# Meeting an Arginine on a Helix: A Nanobody Against a DUF4258 Domain

What should a binder do with an arginine on a helix, when leucines, a valine and aromatic residues share its site? That is the puzzle set by the DUF4258 domain-containing protein from Pseudomonadota. Our binder is a nanobody, and residues in both chains are numbered sequentially. Every structure and outcome here is computed, not measured: likely, perhaps, but unverified.

Target sequence: MNMTSHARTRQSQRAVPPLIVDWLDRYGTREADGRGAEIVYFNKQSKRTLERDAGKRVVDLLGQYFDAYLVVEDEKVITVGHRYKRVRRA

Starting nanobody, our first baseline: QVQLVESGGGLVQAGGSLRLSCAASRSISSLIIMGWYRQAPGKQRELVADIASFGDTKYADSVKGRFTIARDNAKNTAYLQMNSLKPEDTAVYYCNAVIFTRRSVELWGQGTQVTVSS

Co-folded model of the target and the binder:
């Protein structure tokens, strides 16, 4: 998935590993945001599908990232974030 | 074909330390978890520690504060530093890895005996 320079910076600032961006692309639910972009996020079904494919061990280790989301416009990731704000100390 | 090569076990007195190593025989970008399980005689195999490719870790409660897992992604190698060892840590320790592309595939090492004498 192509990412803008802004999205890469925000991915680092929001502590969203590249694997999680890939999972959102592959398993995430897509909804129009009403402004010409799509929000990609994990819902209950996407988590169940991911657990089926990746196993419980993977979900248990990495489940802290299930509040992550992407904003996608013109098939490019323009923003990466967490639905619940995280305090990050650089 | 990917194999896990284990080293570092042995006999040690209670209170001592050991460091286990587990290397994947090939570089694989989809190698997302490495870790250790252990199995004592007559018991089920139990998770000891996991580490993700980007550094997140999980430990069994019985080893927290005594064991530290680390990973060198450039060498496809995980390390388990075991400090303050107790006789109840005696077990066969199995390296485990998870490769995830379309579905997860688990890899297992042959096991390394760790024996802690009182």
């Amino acid at each position: 998935m192509n990412m803008t320079s802004h999205a890469r910076t925000r991915q680092s600032q929001r502590a969203v590993p590249p694997l999680i961006v890939d999972w959102l692309d592959r398993y995430g639910t897509r909804e129009a945001d009403g402004r010409g972009a799509e929000i990609v996020y994990f819902n209950k079904q996407s988590k169940r599908t991911l657990e089926r494919d990746a196993g419980k061990r993977v979900v248990d280790l990495l489940g802290q990232y299930f509040d992550a989301y992407l904003v996608v416009e013109d098939e490019k990731v323009i923003t990466v974030g967490h639905r619940y704000k995280r305090v990050r100390r650089a | 074909q990917v194999q896990l090569v284990e080293s570092g076990g042995g006999l040690v007195q209670a209170g001592g330390s050991l460091r286990l190593s587990c290397a994947a025989s090939r570089s694989i970008s989809s190698l997302i978890i490495m870790g250790w399980y252990r199995q004592a005689p007559g018991k089920q195999r139990e998770l000891v520690a996991d580490i993700a490719s980007f550094g997140d870790t999980k430990y069994a409660d019985s080893v927290k504060g005594r064991f530290t897992i680390a990973r060198d992604n450039a060498k496809n190698t995980a390390y388990l530093q075991m400090n303050s060892l107790k006789p109840e840590d005696t077990a066969v320790y199995y390296c485990n890895a998870v490769i995830f592309t379309r579905r997860s595939v688990e890899l297992w090492g042959q096991g390394t005996q760790v024996t802690v004498s009182s």

The arginine is the target's Arg57. In the starting model, the binder's Asp50 (CDR2) and Glu106 (CDR3) form salt bridges with it, and Asn96 (CDR3) adds a hydrogen bond. Two aromatic side chains work nearby. Phe54 (CDR2) lies against the target's Pro17, Leu19, Leu62 and Tyr65, while Phe100 (CDR3) meets its Trp23, Tyr27, Leu50, Asp53 and Ala54.

## 1. Position 56, with 102 and 106

How should a design with aspartate 56 to asparagine, arginine 102 to proline and glutamate 106 to isoleucine be ranked against the baseline in predicted binding? Below it, so the baseline stays. In the baseline, Asp56 hydrogen-bonds to the target's Gln64 and Tyr65, Arg102 makes only light contact, and Glu106 pairs with Arg57. The model finds no reliable placement for the variant. Losing Glu106's negative charge opposite Arg57 is a plausible cause, though the three substitutions are not separated.

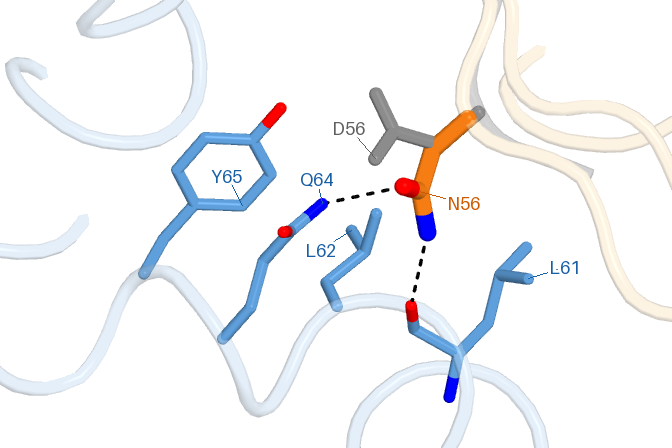
Aspartate 56 to asparagine, with the old side chain in gray, the new one in orange and the target's Leu61, Leu62, Gln64 and Tyr65 in blue. These views use one predicted model apiece and draw its polar contacts as dashes; the text follows the consensus of the predictions, so the two can differ.

## 2. Position 52 alone

In which direction does alanine 52 to phenylalanine, in CDR2, push predicted binding? Downward, and the baseline is kept. Ala52 only grazes the target's Leu61 and Leu62. A large nonpolar ring might be expected to suit two leucines, but the model cannot settle on a pose, so there are no new contacts to read. Perhaps the added bulk is hard to fit in this setting.

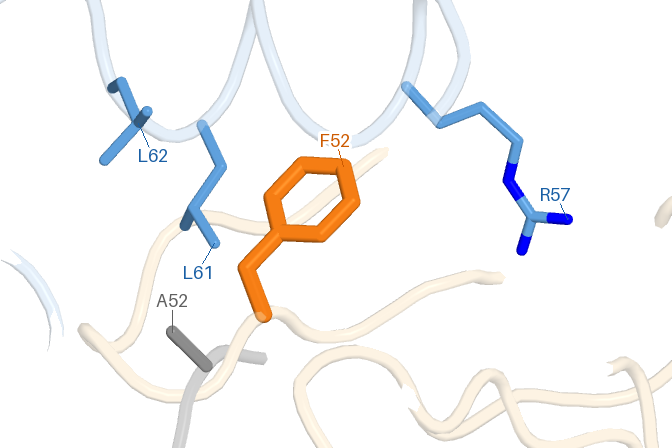
Alanine 52 to phenylalanine, near the target's Arg57, Leu61 and Leu62.

## 3. Position 52 again, with 56 and 104

Is it true that alanine 52 to phenylalanine, aspartate 56 to leucine and serine 104 to alanine, taken together, would leave binding unaffected? No, predicted binding rises, and this design becomes the baseline. Phe52 now rests on the target's Leu61 and Leu62. Leu56 gives up Asp56's hydrogen bonds for light contacts, and Ala104 keeps the backbone-to-backbone bond with Asp53 but loses the side-chain bond to Ala54's backbone. Added nonpolar surface beside the leucines may help, but the credit belongs to the set.

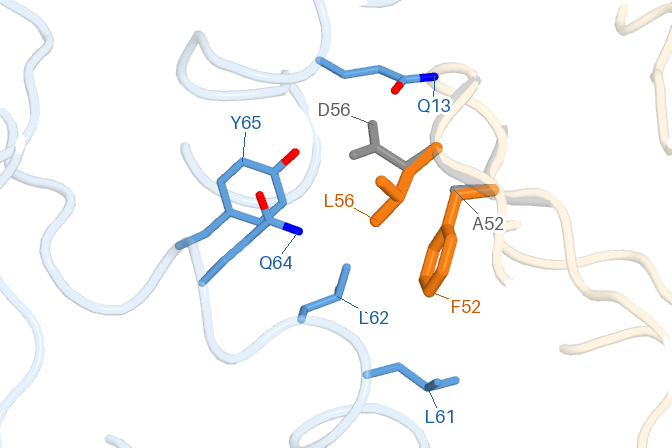
Aspartate 56 to leucine and alanine 52 to phenylalanine, the old binder laid onto the new pose, with the target's Gln13, Leu61, Leu62, Gln64 and Tyr65.

## 4. Positions 32, 52 and 56

How should a design with isoleucine 32 to valine, phenylalanine 52 to alanine and leucine 56 to proline be ranked against the baseline? Level with it, by prediction, so nothing is carried forward. Val32 (CDR1) still touches the target's Leu19. Ala52 loses most of Phe52's contact with Leu61 and Leu62, while Pro56 gains contact with Leu62 and Tyr65. One nonpolar contact may be standing in for another.

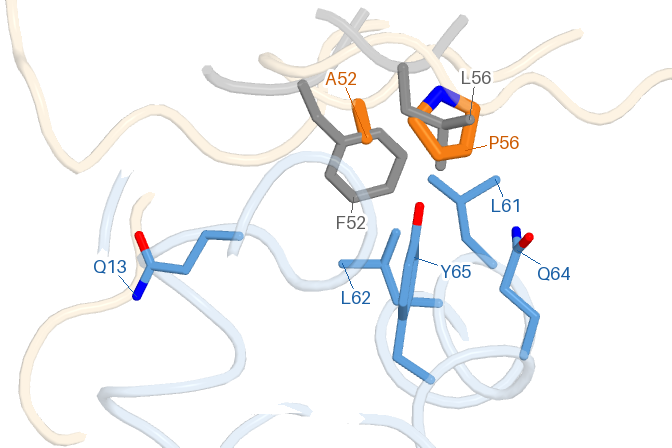
Leucine 56 to proline and phenylalanine 52 to alanine, near the target's Gln13, Leu61, Leu62, Gln64 and Tyr65.

## 5. Position 105 alone

In which direction does valine 105 to threonine, in CDR3, push predicted binding? Nowhere; it stays put, and so does the baseline. Neither side chain has a steady contact with the target. Swapping a nonpolar side chain for a polar one of similar size probably matters little where the target is out of reach.

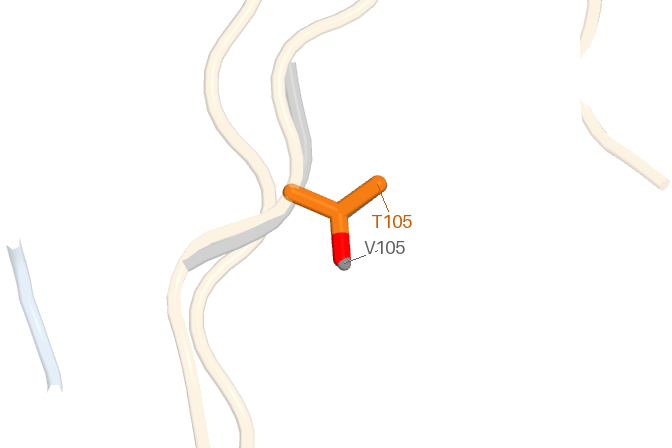
Valine 105 to threonine, with no target residue close enough to be drawn.

## 6. Positions 54, 98 and 104

Is it true that phenylalanine 54 to tryptophan, valine 98 to isoleucine and alanine 104 to valine would together leave binding unaffected? No, predicted binding drops a long way, and the baseline remains. Phe54 sits against the target's Pro17, Leu19, Leu62 and Tyr65; Val98 lightly touches Arg57 and Val58; Ala104 lies against Ala54. The variant's pose is too uncertain to show what replaces these contacts. All three new side chains are larger, so crowding is a reasonable suspicion, with no way to say where.

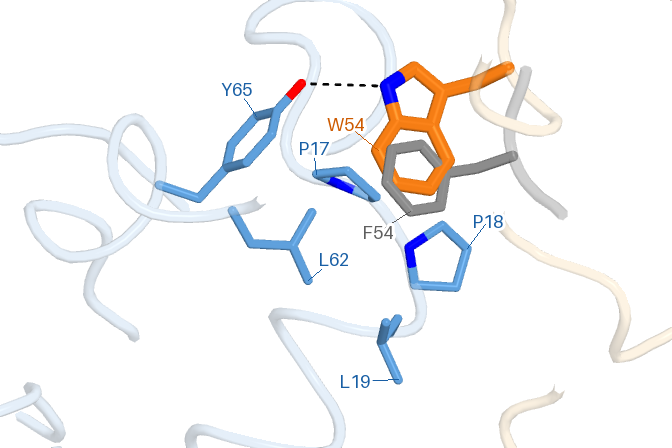
Phenylalanine 54 to tryptophan, near the target's Pro17, Pro18, Leu19, Leu62 and Tyr65.

## 7. Positions 32, 56 and 103

How should a design with isoleucine 32 to valine, leucine 56 to histidine and arginine 103 to histidine be ranked against the baseline? Far below it, the model predicts, and the baseline holds. The baseline's Arg103 (CDR3) forms a salt bridge with the target's Asp53 and a hydrogen bond to the backbone of Arg52. No trustworthy pose emerges for the variant. Histidine is a less dependable positive charge than arginine, which may weaken the pairing with Asp53, but position 56 changes too.

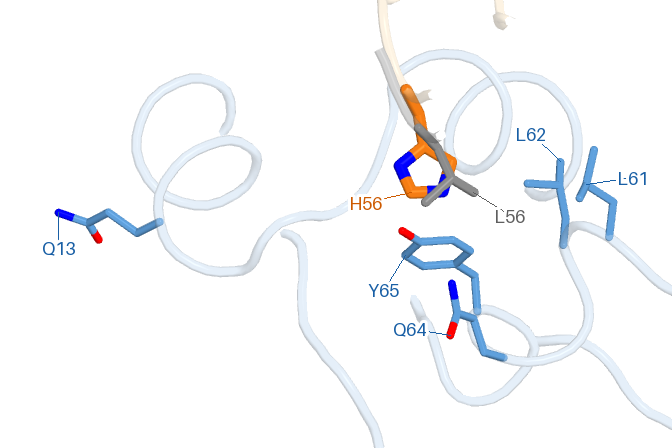
Leucine 56 to histidine, near the target's Gln13, Leu61, Leu62, Gln64 and Tyr65.

## 8. Positions 52, 56 and 101

In which direction do phenylalanine 52 to alanine, leucine 56 to valine and threonine 101 to arginine push predicted binding? Nowhere clear; the design is about equal to the baseline, which is retained. Contact at position 52 shrinks, while Val56 settles against the target's Leu61, Leu62 and Tyr65. Residue 101 (CDR3) keeps its hydrogen bond to Arg26, made through the binder's own backbone. Again, nonpolar contact gained at 56 may offset what is lost at 52.

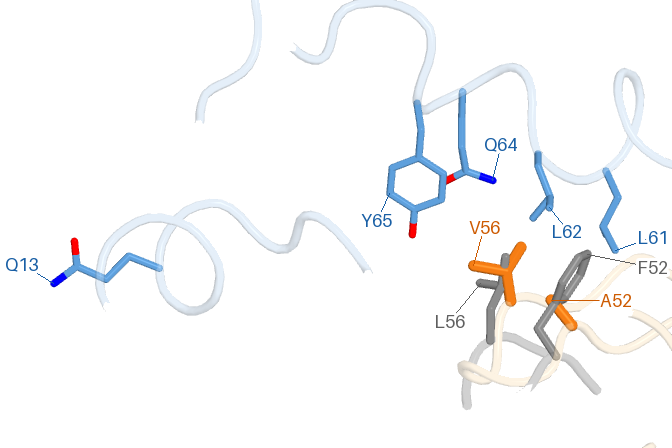
Leucine 56 to valine and phenylalanine 52 to alanine, near the target's Gln13, Leu61, Leu62, Gln64 and Tyr65.

## 9. Positions 30, 53 and 101

Is it true that serine 30 to glycine, serine 53 to aspartate and threonine 101 to arginine would leave binding unaffected? No, predicted binding rises, and all three enter the baseline. Yet positions 30 (CDR1) and 53 (CDR2) have no steady contact with the target before or after, and Arg101 makes the same backbone bond to Arg26 as Thr101. Phe54 even loses its contact with Tyr65. The contacts do not explain this gain, and no single substitution can claim it.

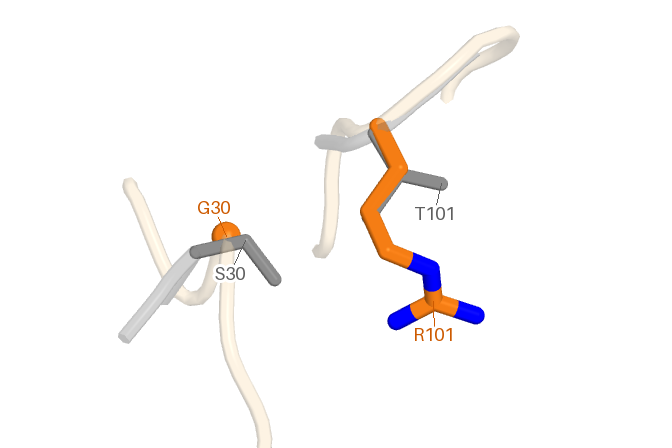
Threonine 101 to arginine and serine 30 to glycine, with no target residue close enough to be drawn.

## 10. Positions 56, 102 and 103

How should a design with leucine 56 to threonine, arginine 102 to alanine and arginine 103 to tyrosine be ranked against the baseline? Far below it in predicted binding, so the baseline is unchanged. Thr56 gains a hydrogen bond to the target's Tyr65, and position 102 keeps its light contacts. Tyr103 still touches Asp53, but the salt bridge is gone. Losing a positive charge beside that acid may cost more than the new bond returns, though the set is not untangled.

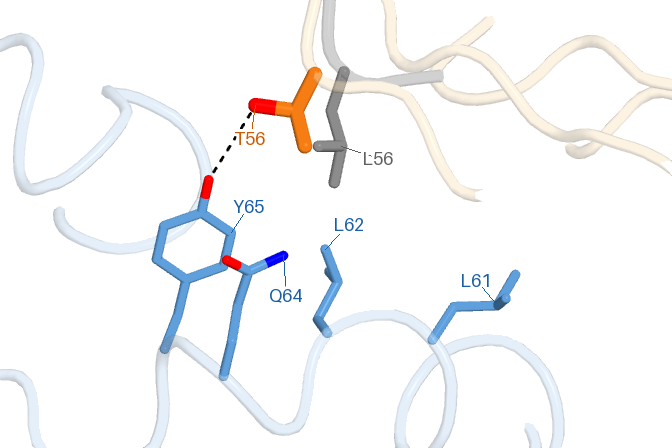
Leucine 56 to threonine, near the target's Leu61, Leu62, Gln64 and Tyr65.

## 11. Positions 50, 100 and 103

In which direction do aspartate 50 to valine, phenylalanine 100 to valine and arginine 103 to lysine push predicted binding? Downward, and the baseline stands. Val50 cannot form Asp50's salt bridge with the target's Arg57. Val100 trades contact with Trp23, Tyr27, Asp53 and Ala54 for contact with Leu19, and Lys103 touches Asp53 without the modelled salt bridge. The lost charge opposite Arg57 and the lost aromatic ring are both plausible causes.

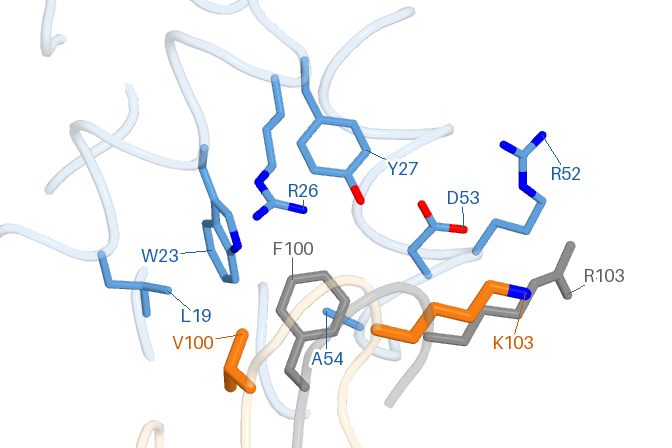
Phenylalanine 100 to valine and arginine 103 to lysine, near the target's Leu19, Trp23, Arg26, Tyr27, Arg52, Asp53 and Ala54.

## 12. Positions 52, 101 and 105

Is it true that phenylalanine 52 to alanine, arginine 101 to threonine and valine 105 to threonine would leave binding unaffected? No, predicted binding drops, and the baseline is kept. Ala52 has less contact with the target's Leu61 and Leu62, yet Ile32, Ile33 and Phe54 each pick up a contact elsewhere. Thr101 preserves the backbone bond to Arg26, and position 105 still reaches nothing. The contacts leave the drop unexplained.

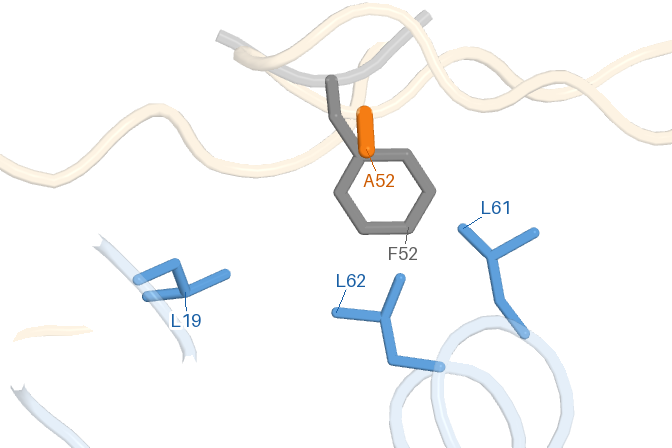
Phenylalanine 52 to alanine, near the target's Leu19, Leu61 and Leu62.

## 13. Position 33 alone

How should a design with isoleucine 33 to leucine, in CDR1, be ranked against the baseline? Above it, the model predicts, and Leu33 joins the baseline. Oddly, Leu33 itself touches the target less firmly: Ile33 rests on Val58, while Leu33 only brushes Arg57, Val58 and Leu61. Phe52, however, now reaches Val58. The two side chains are equally nonpolar and differ only in shape, so the benefit may come through that neighbor.

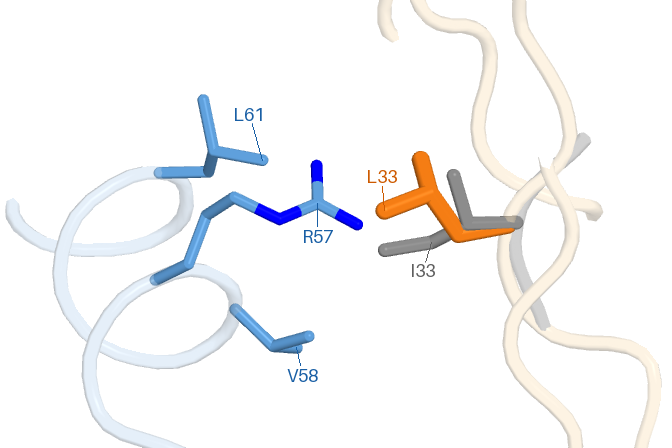
Isoleucine 33 to leucine, near the target's Arg57, Val58 and Leu61.

## 14. Positions 33, 56 and 100

In which direction do leucine 33 to valine, leucine 56 to phenylalanine and phenylalanine 100 to lysine push predicted binding? Steeply downward, leaving the baseline in place. Phe100 has been lying against the target's Trp23, Tyr27, Asp53 and Ala54. With lysine there, and two other changes, the model offers no dependable pose. Trading an aromatic ring for a charged chain beside Trp23 and Tyr27 is a likely problem, but not an isolated one.

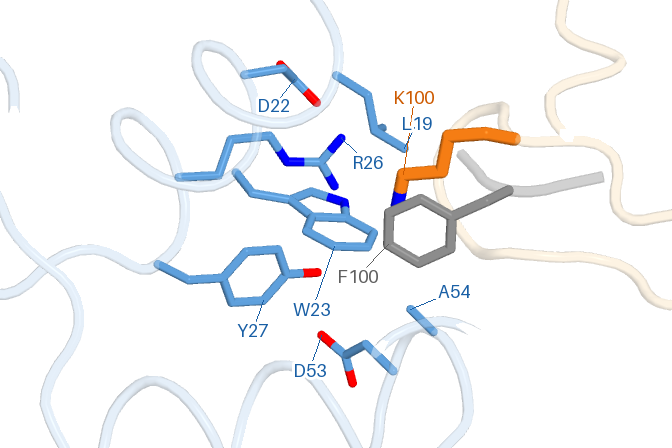
Phenylalanine 100 to lysine, near the target's Leu19, Asp22, Trp23, Arg26, Tyr27, Asp53 and Ala54.

## 15. Positions 54, 58 and 100

Is it true that phenylalanine 54 to valine, lysine 58 to tryptophan and phenylalanine 100 to lysine would leave binding unaffected? No, predicted binding falls far, and the baseline survives. Phe54 touches the target's Pro17, Leu19, Leu62 and Tyr65, Lys58 (CDR2) touches Leu61, and Phe100 meets Trp23 and Tyr27. The variant's contacts cannot be read with confidence. Two aromatic rings leave established nonpolar contacts at once, which may account for much of the fall.

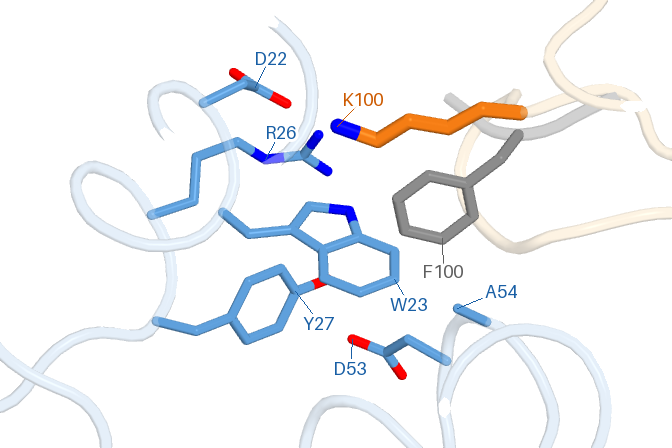
Phenylalanine 100 to lysine, the variant laid onto the earlier design's pose, with the target's Asp22, Trp23, Arg26, Tyr27, Asp53 and Ala54.

## 16. Positions 56, 96 and 103

How should a design with leucine 56 to threonine, asparagine 96 to lysine and arginine 103 to asparagine be ranked against the baseline? Far below it in predicted binding; the baseline goes on. Thr56 again bonds to the target's Tyr65. But Lys96 replaces a hydrogen bond to Arg57 with a second positive charge close by, and Glu106's salt bridge to Arg57 disappears. Asn103 keeps only slight contact with Asp53. Repulsion at Arg57 is a natural suspect, though not a proven one.

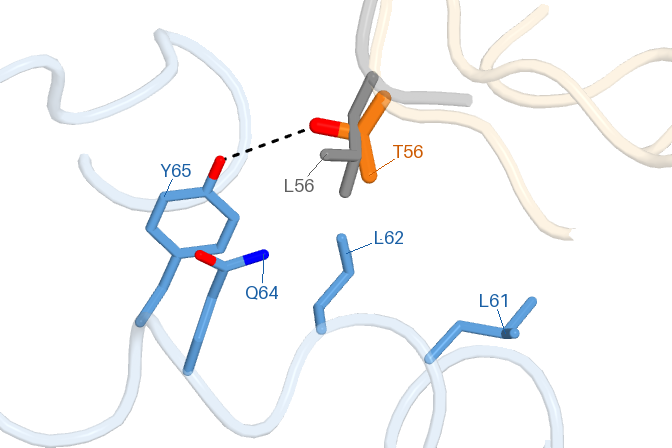
Leucine 56 to threonine, near the target's Leu61, Leu62, Gln64 and Tyr65.

## 17. Position 100 alone

In which direction does phenylalanine 100 to tyrosine push predicted binding? Downward, so Phe100 stays in the baseline. Tyr100 keeps its contact with the target's Trp23, Asp53 and Ala54, adds Leu19, and gains hydrogen bonds to Trp23 and Tyr27. Ile32, meanwhile, loses Leu19. More listed bonds, yet a weaker prediction: perhaps the added polar group costs more here than its bonds repay.

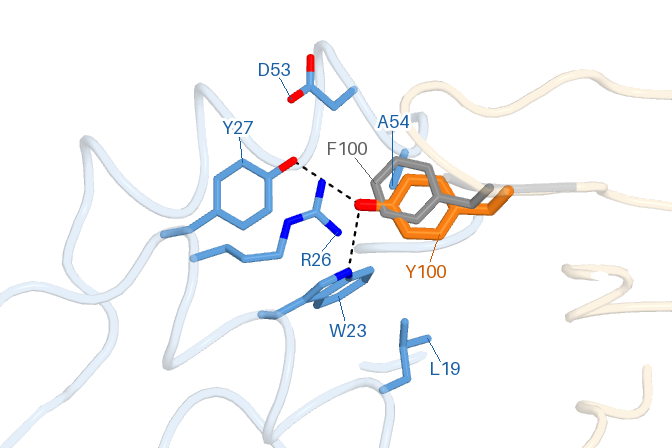
Phenylalanine 100 to tyrosine, near the target's Leu19, Trp23, Arg26, Tyr27, Asp53 and Ala54.

## 18. Position 104 alone

Is it true that alanine 104 to serine would leave binding unaffected? Yes, essentially unaffected by prediction, and Ala104 is retained. Both residues keep the backbone-to-backbone bond with the target's Asp53 and the contact with Ala54. Ser104 adds a side-chain hydrogen bond to Ala54's backbone, with no clear gain. Both side chains are small, which may be what counts.

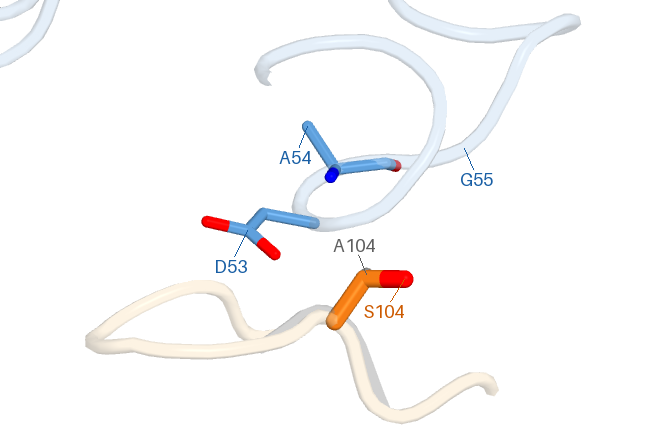
Alanine 104 to serine, near the target's Asp53, Ala54 and Gly55.

## What this target wants from a binder

The overall best is the baseline that took leucine 33, and it is predicted to bind far better than the starting nanobody.

Final sequence: QVQLVESGGGLVQAGGSLRLSCAASRSISGLILMGWYRQAPGKQRELVADIFDFGLTKYADSVKGRFTIARDNAKNTAYLQMNSLKPEDTAVYYCNAVIFRRRAVELWGQGTQVTVSS

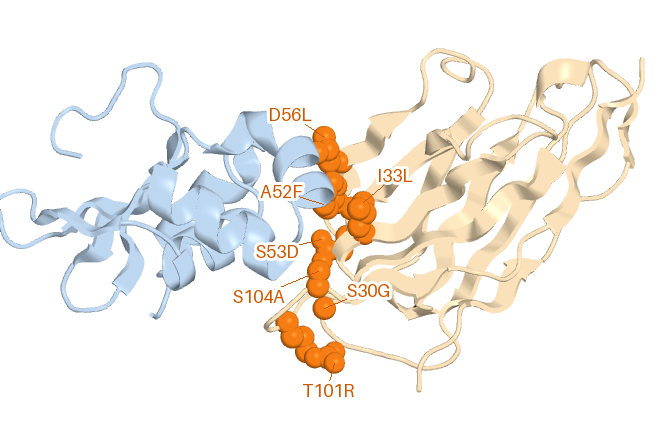
The whole final complex, with the target in pale blue, the binder in pale orange and the side chains that differ from the start as orange spheres.

So what do the predictions favor? At the target's Arg57, they favor keeping acids at positions 50 and 106 and asparagine at 96. Designs that lose these fare worse, though always with other changes alongside.

Beside Trp23 and Tyr27, they favor phenylalanine at 100. Tyrosine alone is predicted to be worse, and valine and lysine appear only in losing combinations. Phe54 also looks worth keeping against Pro17, Leu19, Leu62 and Tyr65, since tryptophan and valine both come with large predicted losses, again in company.

Near Asp53, Arg103 is the safer choice: histidine, tyrosine, lysine and asparagine all occur in losing sets. At 104, serine and alanine are interchangeable, while valine is tried only in a losing set.

Around Leu61 and Leu62, the lesson is softer. Leucine at 33 earns its place alone. Phenylalanine at 52 fails alone in the starting design but belongs to a winning set, and returning to alanine is twice neutral and once worse in combination. At 56, leucine, proline and valine appear in designs that hold up; asparagine, histidine, threonine and phenylalanine appear in ones that do not, never alone.

Finally, be modest about positions 30, 53 and 101. Their joint change is predicted to help, but the contacts do not say why. And do not simply count hydrogen bonds: at positions 100 and 104, adding them brings no predicted gain.